# Nanobody changes against a tape measure protein

The target was a tape measure protein from Gammaproteobacteria, possibly a single domain of it.

Target sequence: KKTPELGGSLRTIFEGVASATTALHLTRQETNGILLALEQMVSKGKVQTQELVLQLGQRVPGAFSLAAKALDTNTKQLSEWLEKGMIPAAEFLPRFGAALQEA

Starting nanobody, numbered sequentially along the chain: QVQLQESGGGLVQAGGSLRLSCAASGSLSSFKNVGWYRQAPGKQREFVAISIVGFIVYAGSVKGRFTISRDNAKNTVYLQMNSLEPEDTAVYYCNVNNRRDSYWGQGTQVTVSA

Predicted complex (target, then binder):
């Protein structure tokens, strides 16, 4: 389930997922898949291509571009950072959650 | 159109320190992300330190020894390198990026002798 290490950022992430679920009319299965991908990022402590591109990107249109926006960068640069495992989940997830809410 | 020029490299004995500078030809105020990368001969380029929208990530091999910083008034990014080891020998590149653009410097050689 959720980990307390992300404290206040969990609310932002959940609000972002709820917004995406409503706007995209996601099923329960799709929503659970998104939550699993987020949990895996928390468990690993970092954001990887597998969770962001394969799991979130398949369920949330534009998720990869939105992730790049959340870090104020472009998708080419984000790909390089993800390939090297450079992005901590604790820093990414609250920013990504906020970007989801604005979308 | 931002041009980046690194400086401050050179030869240094193990245990020594160097401070690299990366001067930009224009304002860096629109670039929230800056970083330093390095490439040793025969190896892939690897990140050293990046500063991303208010958080900093260091490669594990340099954590605690290197510090990235920037001075927007001088349009300059810095890398303070302490406790240098021969394994830090590489060409060091600075990078700045934002939503639209990514720019790289031409690199500066750092050589650490035993």

All structures and binding effects here are computed predictions that only experiments could confirm.

## Phe55Ile

Phe55, in the nanobody's CDR2, lay against the target's Leu71, Pro88, Glu91 and Arg95. Changing it to isoleucine was predicted to diminish binding sharply, and the mutant could not be placed reliably on the target. A short, branched side chain probably could not cover the surface that the flat ring had spanned.

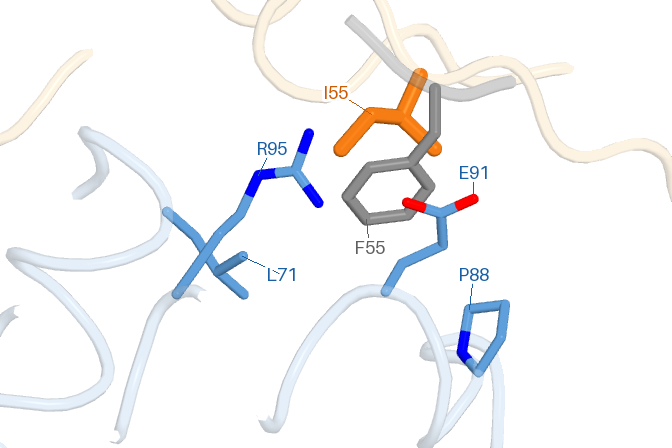
Phe55Ile laid onto the earlier design's pose near target Leu71, Pro88, Glu91 and Arg95, with the old side chain gray, the new one orange and target residues blue. In every panel, a dashed line is a polar contact in that particular model; only those that persist from model to model count as bonds in the text.

## Arg99Leu

In CDR3 of the starting design, Arg99 rested against target Lys69 and Asp72. Leucine was predicted to be tolerated, with no clear gain, and was not kept. It retained those neighbors and added target Thr73, while nanobody Ser102 gained a hydrogen bond to target Asn74. The positive charge therefore seemed dispensable.

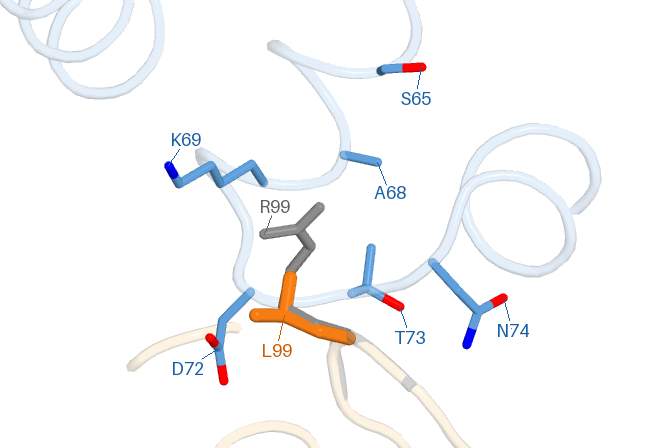
Arg99Leu beside target Lys69, Asp72, Thr73 and Asn74.

## Phe55Met

Flexible methionine replaced the ring that met target Leu71, Pro88, Glu91 and Arg95. Computed binding went down. Met55 reached only Glu91. Elsewhere, nanobody Tyr37 lost its hydrogen bond to target Trp81, and nanobody Asn97 lost its contacts with target Thr73 and Gln77. The rigid ring may have helped seat the wider interface.

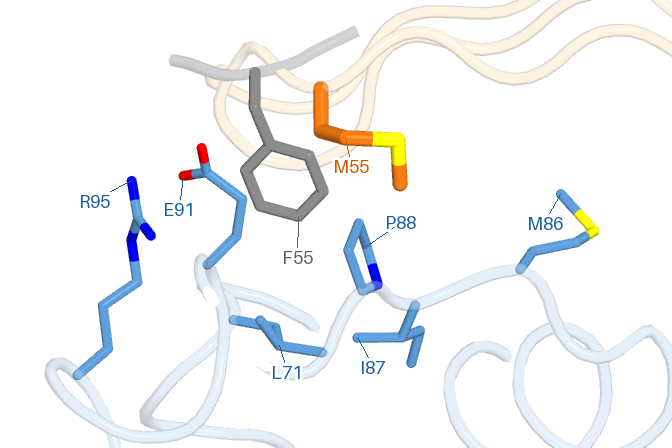
Phe55Met with target Leu71, Pro88, Glu91 and Arg95.

## Ile52Phe and Phe55His

This mutant changed two CDR2 residues: Ile52, which touched target Leu71 and Trp81, and Phe55, which touched target Leu71, Pro88, Glu91 and Arg95. The result was a predicted loss, with no dependable binding arrangement. Phenylalanine may have crowded position 52, or histidine may have been too small and polar at 55, but their effects could not be separated.

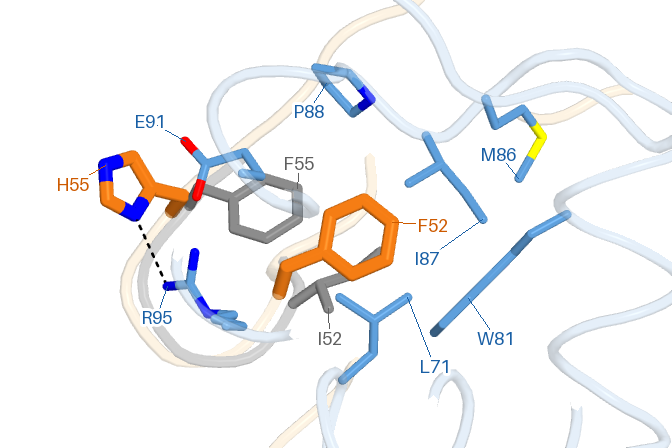
Ile52Phe and Phe55His among target Leu71, Trp81, Pro88, Glu91 and Arg95.

## Asn98Thr and Arg100Asp

In CDR3, the backbone of Asn98 hydrogen-bonded to target Asn74, which nanobody Arg100 only grazed. Changing both was predicted to be severely damaging, and the mutant's placement was uncertain. Branched threonine might have shifted the loop backbone, or the new negative charge might have been unfavorable near target Asp72.

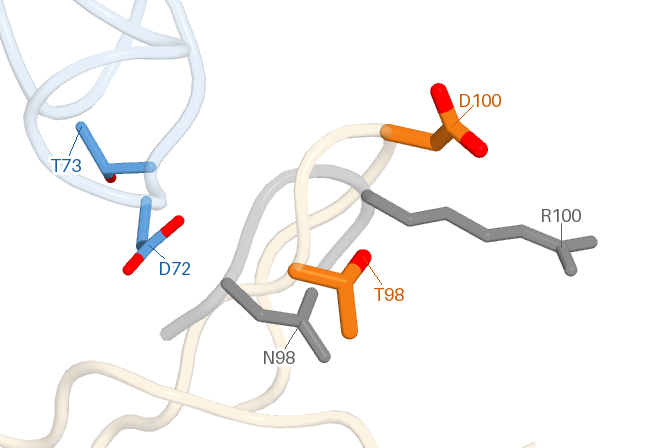
Asn98Thr and Arg100Asp with target Asp72 and Thr73.

## Arg99Gln

Neutral, polar glutamine took the place of the arginine beside target Lys69 and Asp72. Computed binding held about steady, and the starting nanobody remained the best design so far. Gln99 touched target Lys69, Asp72 and Thr73 and hydrogen-bonded to Asp72. As with leucine, an uncharged side chain of reasonable length appeared sufficient, and the added bond brought no evident benefit.

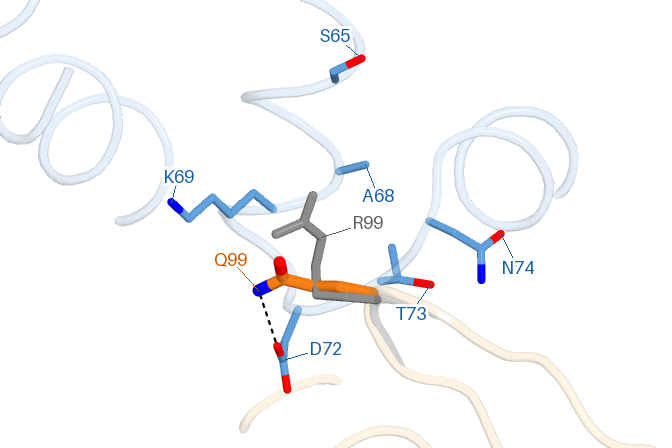
Arg99Gln next to target Lys69, Asp72, Thr73 and Asn74.

## Phe55Leu

Leucine was tried in place of the phenylalanine lying across target Leu71, Pro88, Glu91 and Arg95. A large predicted loss followed, and no trustworthy complex emerged. Together with isoleucine and methionine, this suggested that hydrophobicity alone was insufficient and that the site preferred a broad aromatic face.

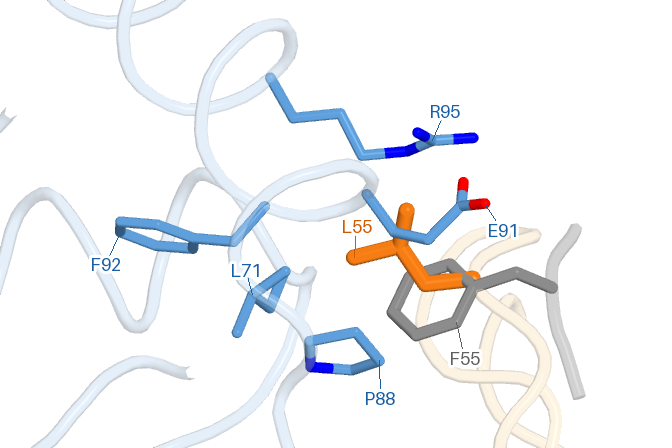
Phe55Leu near target Leu71, Pro88, Glu91, Phe92 and Arg95.

## Arg99Asp

This change reversed the charge of the residue contacting target Lys69 and Asp72. It was predicted to diminish binding greatly, leaving the nanobody without a well-defined position. Since neutral replacements had been tolerated, the likelier causes were repulsion from target Asp72 or aspartate's short reach.

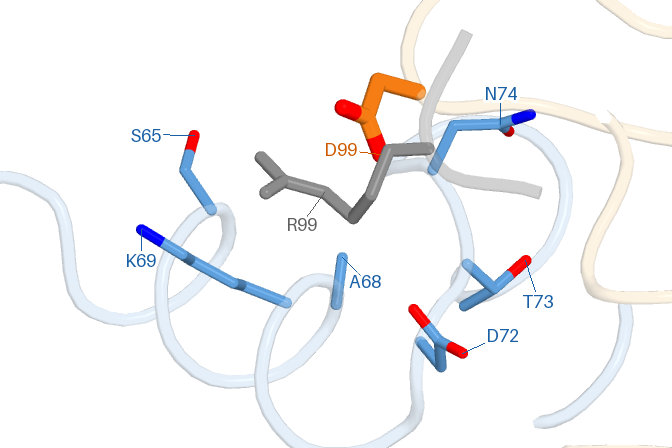
Arg99Asp alongside target Lys69, Asp72, Thr73 and Asn74.

## Val53Thr and Asn97Ser

Val53 in CDR2 touched target Leu71, Asp72 and Arg95, with a backbone hydrogen bond to Arg95. Asn97 in CDR3 hydrogen-bonded to target Thr73 and lay against Gln77 and Trp81. Together the changes were predicted to boost binding, and this mutant became the best design so far.

Thr53 kept the Leu71 contact and backbone bond, and added a side-chain hydrogen bond to Arg95. Ser97 made no lasting target contact. Nanobody Phe55 and Val57 picked up target Ile87 and Met86, respectively, and nanobody Arg99 gained a backbone-to-backbone bond with target Asp72. The bonds from nanobody Tyr37 to target Trp81 and from nanobody Asn98 to target Asn74 disappeared. Threonine plausibly helped by offering a hydroxyl within a valine-like shape, but serine could also have let CDR3 resettle, and neither change was tested alone.

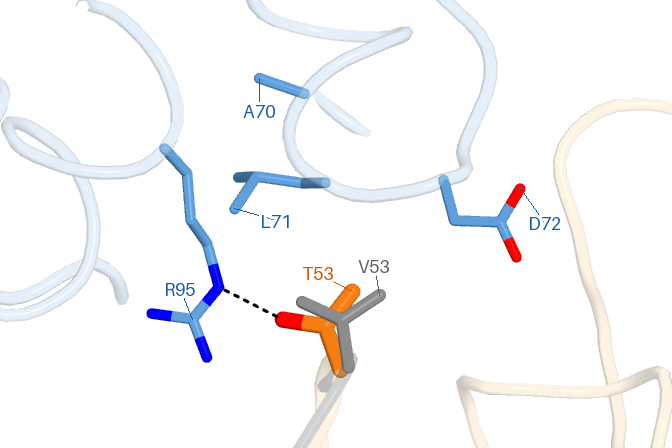
Val53Thr with target Ala70, Leu71, Asp72 and Arg95.

## Phe55Tyr and Arg99Thr

In the updated design, Phe55 contacted target Ile87, Pro88, Glu91 and Arg95. Arg99 lay against target Lys69, Asp72 and Thr73, close to the lysine's like charge, and its backbone bonded to Asp72. With both changed, computed binding went down steeply and no reliable arrangement was found. This mutant alone could not show whether the added hydroxyl at 55 or the short, branched residue at 99 was responsible.

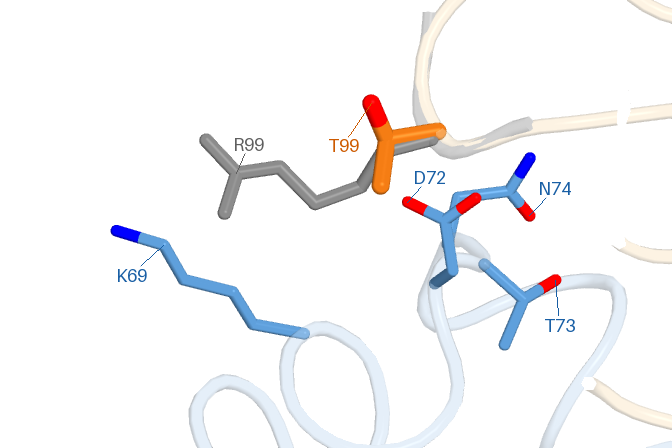
Arg99Thr beside target Lys69, Asp72, Thr73 and Asn74.

## Lys32Pro

Lys32 in CDR1 leaned on target Asp72. Proline here was predicted to be damaging. Pro32 still touched Asp72 and nanobody Val57 gained target Pro88, but nanobody Phe55 lost target Ile87 and nanobody Arg99 lost a backbone hydrogen bond to Asp72. Removing a positive charge near the aspartate, or stiffening the loop, could have accounted for the loss.

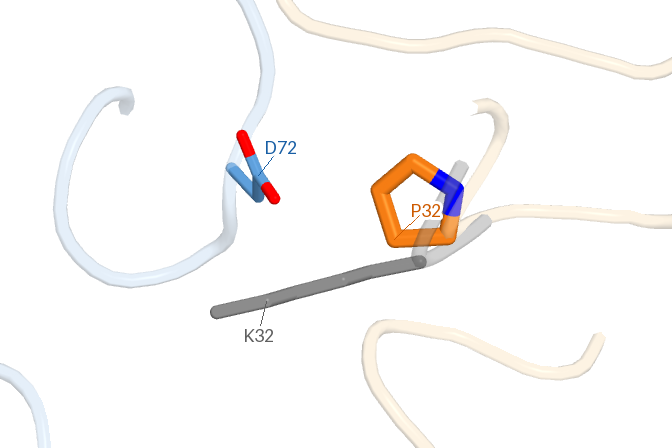
Lys32Pro next to target Asp72.

## Phe55Tyr

Tyrosine alone replaced the phenylalanine touching target Ile87, Pro88, Glu91 and Arg95. The change was predicted to be advantageous and joined Thr53 and Ser97 in the best design so far. Tyr55 rested on Pro88 and Glu91 only, with no new hydrogen bond, so the contacts did not explain the gain. It preserved the aromatic face, and its hydroxyl may have suited the charged surroundings. The earlier loss with Phe55Tyr and Arg99Thr now pointed to the threonine, at least in that combination.

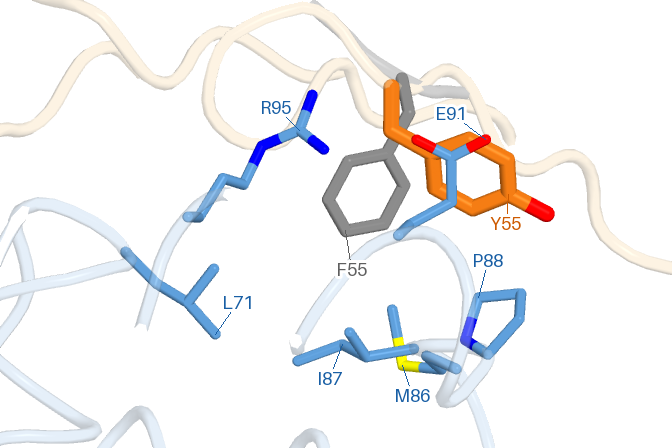
Phe55Tyr among target Leu71, Ile87, Pro88, Glu91 and Arg95.

## Val57Met

Val57 in CDR2 made only glancing contact with target Met86. Lengthening it to methionine was predicted to diminish binding substantially. Met57 did settle against Met86, so the contacts left the loss unexplained. A longer, more flexible side chain may have supported the CDR2 strand less well than valine.

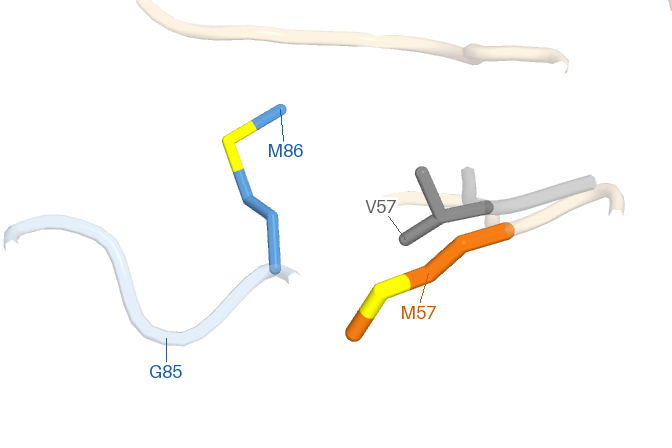
Val57Met near target Gly85 and Met86.

## Ile50Trp and Ile52Trp

In CDR2, Ile50 touched target Met86, and Ile52 touched target Leu71 and Trp81. Two tryptophans produced a large predicted loss, with no convincing fit to the target. This hydrophobic patch probably lacked room for so much bulk, though either change could have been the cause.

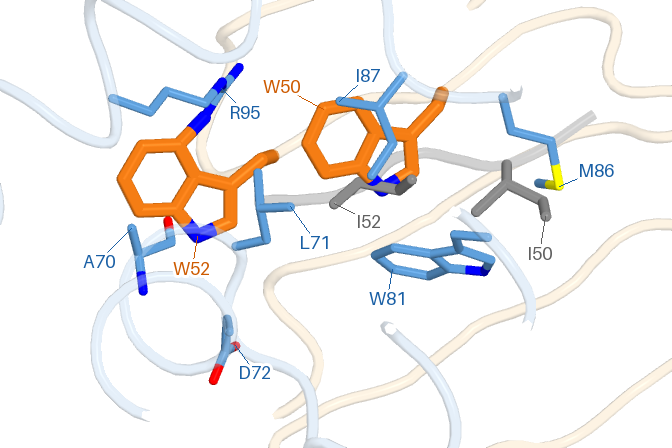
Ile50Trp and Ile52Trp facing target Leu71, Trp81, Met86 and Ile87.

## Ile52Asn and Thr53Asp

Ile52 sat against target Leu71 and Trp81, while Thr53 touched Leu71 and hydrogen-bonded to target Arg95. The pair of changes was predicted to be highly damaging, and the binding geometry was unresolved. Aspartate could in principle pair with Arg95, but it would also sit near target Asp72, and asparagine would put a polar group on a hydrophobic surface. Either might have been costly.

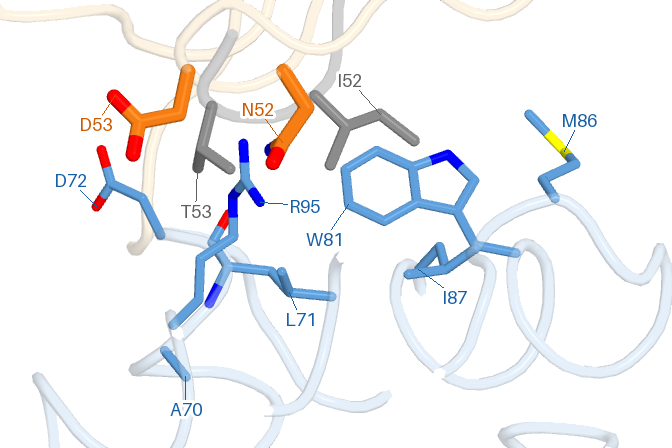
Ile52Asn and Thr53Asp laid onto the earlier design's pose near target Leu71, Asp72, Trp81 and Arg95.

## Asn33Tyr and Tyr55Gln

Asn33 in CDR1 hydrogen-bonded to the backbone of target Leu71 and Asp72 and touched Trp81. Tyr55 lay on target Pro88 and Glu91. Computed binding went far down when both were changed, and the mutant had no credible placement. Tyrosine at 33 probably could not reproduce the asparagine's close bonds, and glutamine removed the ring at 55, so both changes were suspect.

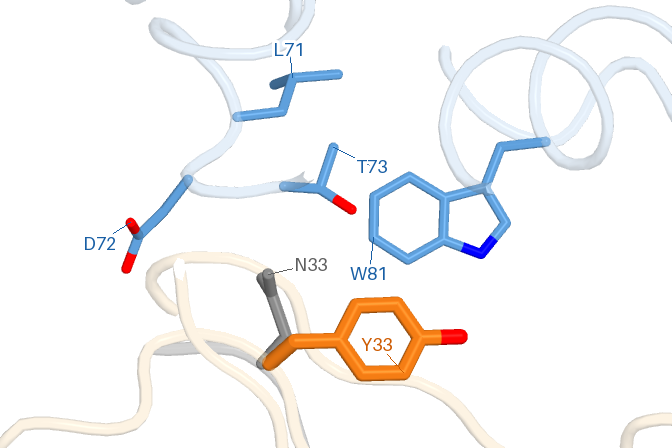
Asn33Tyr laid onto the earlier design's pose beside target Leu71, Asp72, Thr73 and Trp81.

## The final design and what the target favors

The best design overall carried Val53Thr, Phe55Tyr and Asn97Ser. It showed a large predicted gain over the starting nanobody, with moderate confidence in the modelled interface.

Final sequence: QVQLQESGGGLVQAGGSLRLSCAASGSLSSFKNVGWYRQAPGKQREFVAISITGYIVYAGSVKGRFTISRDNAKNTVYLQMNSLEPEDTAVYYCNVSNRRDSYWGQGTQVTVSA

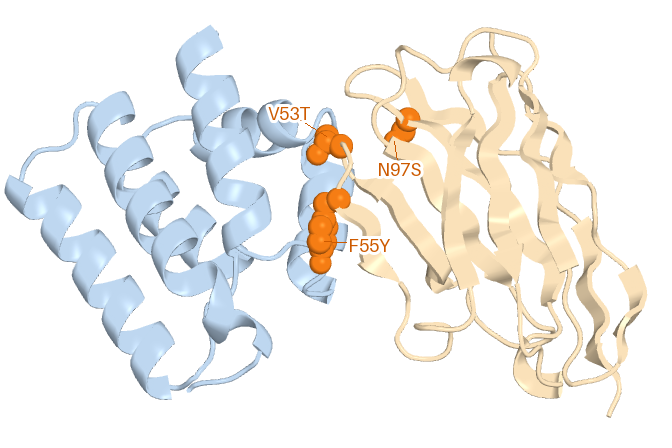
The final complex, with the target pale blue, the nanobody pale orange and the side chains that differ from the start as orange spheres.

The predictions favored an aromatic ring at nanobody position 55, over target Pro88 and Glu91, with tyrosine ahead of phenylalanine. Nanobody Phe47, Ile50 and Ile52 covered the hydrophobic patch of target Leu71, Trp81 and Met86, and compact valine was preferred to methionine at 57. Threonine at 53, bonded to target Arg95, was favored together with serine at 97.

Around target Asp72, the favored design kept nanobody Lys32, Asn33 with its bonds to the target backbone, and Arg99 with bonds from its own backbone. Position 99 also accepted leucine or glutamine in the starting design.

The predictions argued against aliphatic residues at 55, proline at 32, and aspartate or probably threonine at 99. Bulky residues at 50 and 52, a polar residue at 52, aspartate at 53 and changes at 33, 98 and 100 also looked unfavorable, though that evidence came only from paired changes.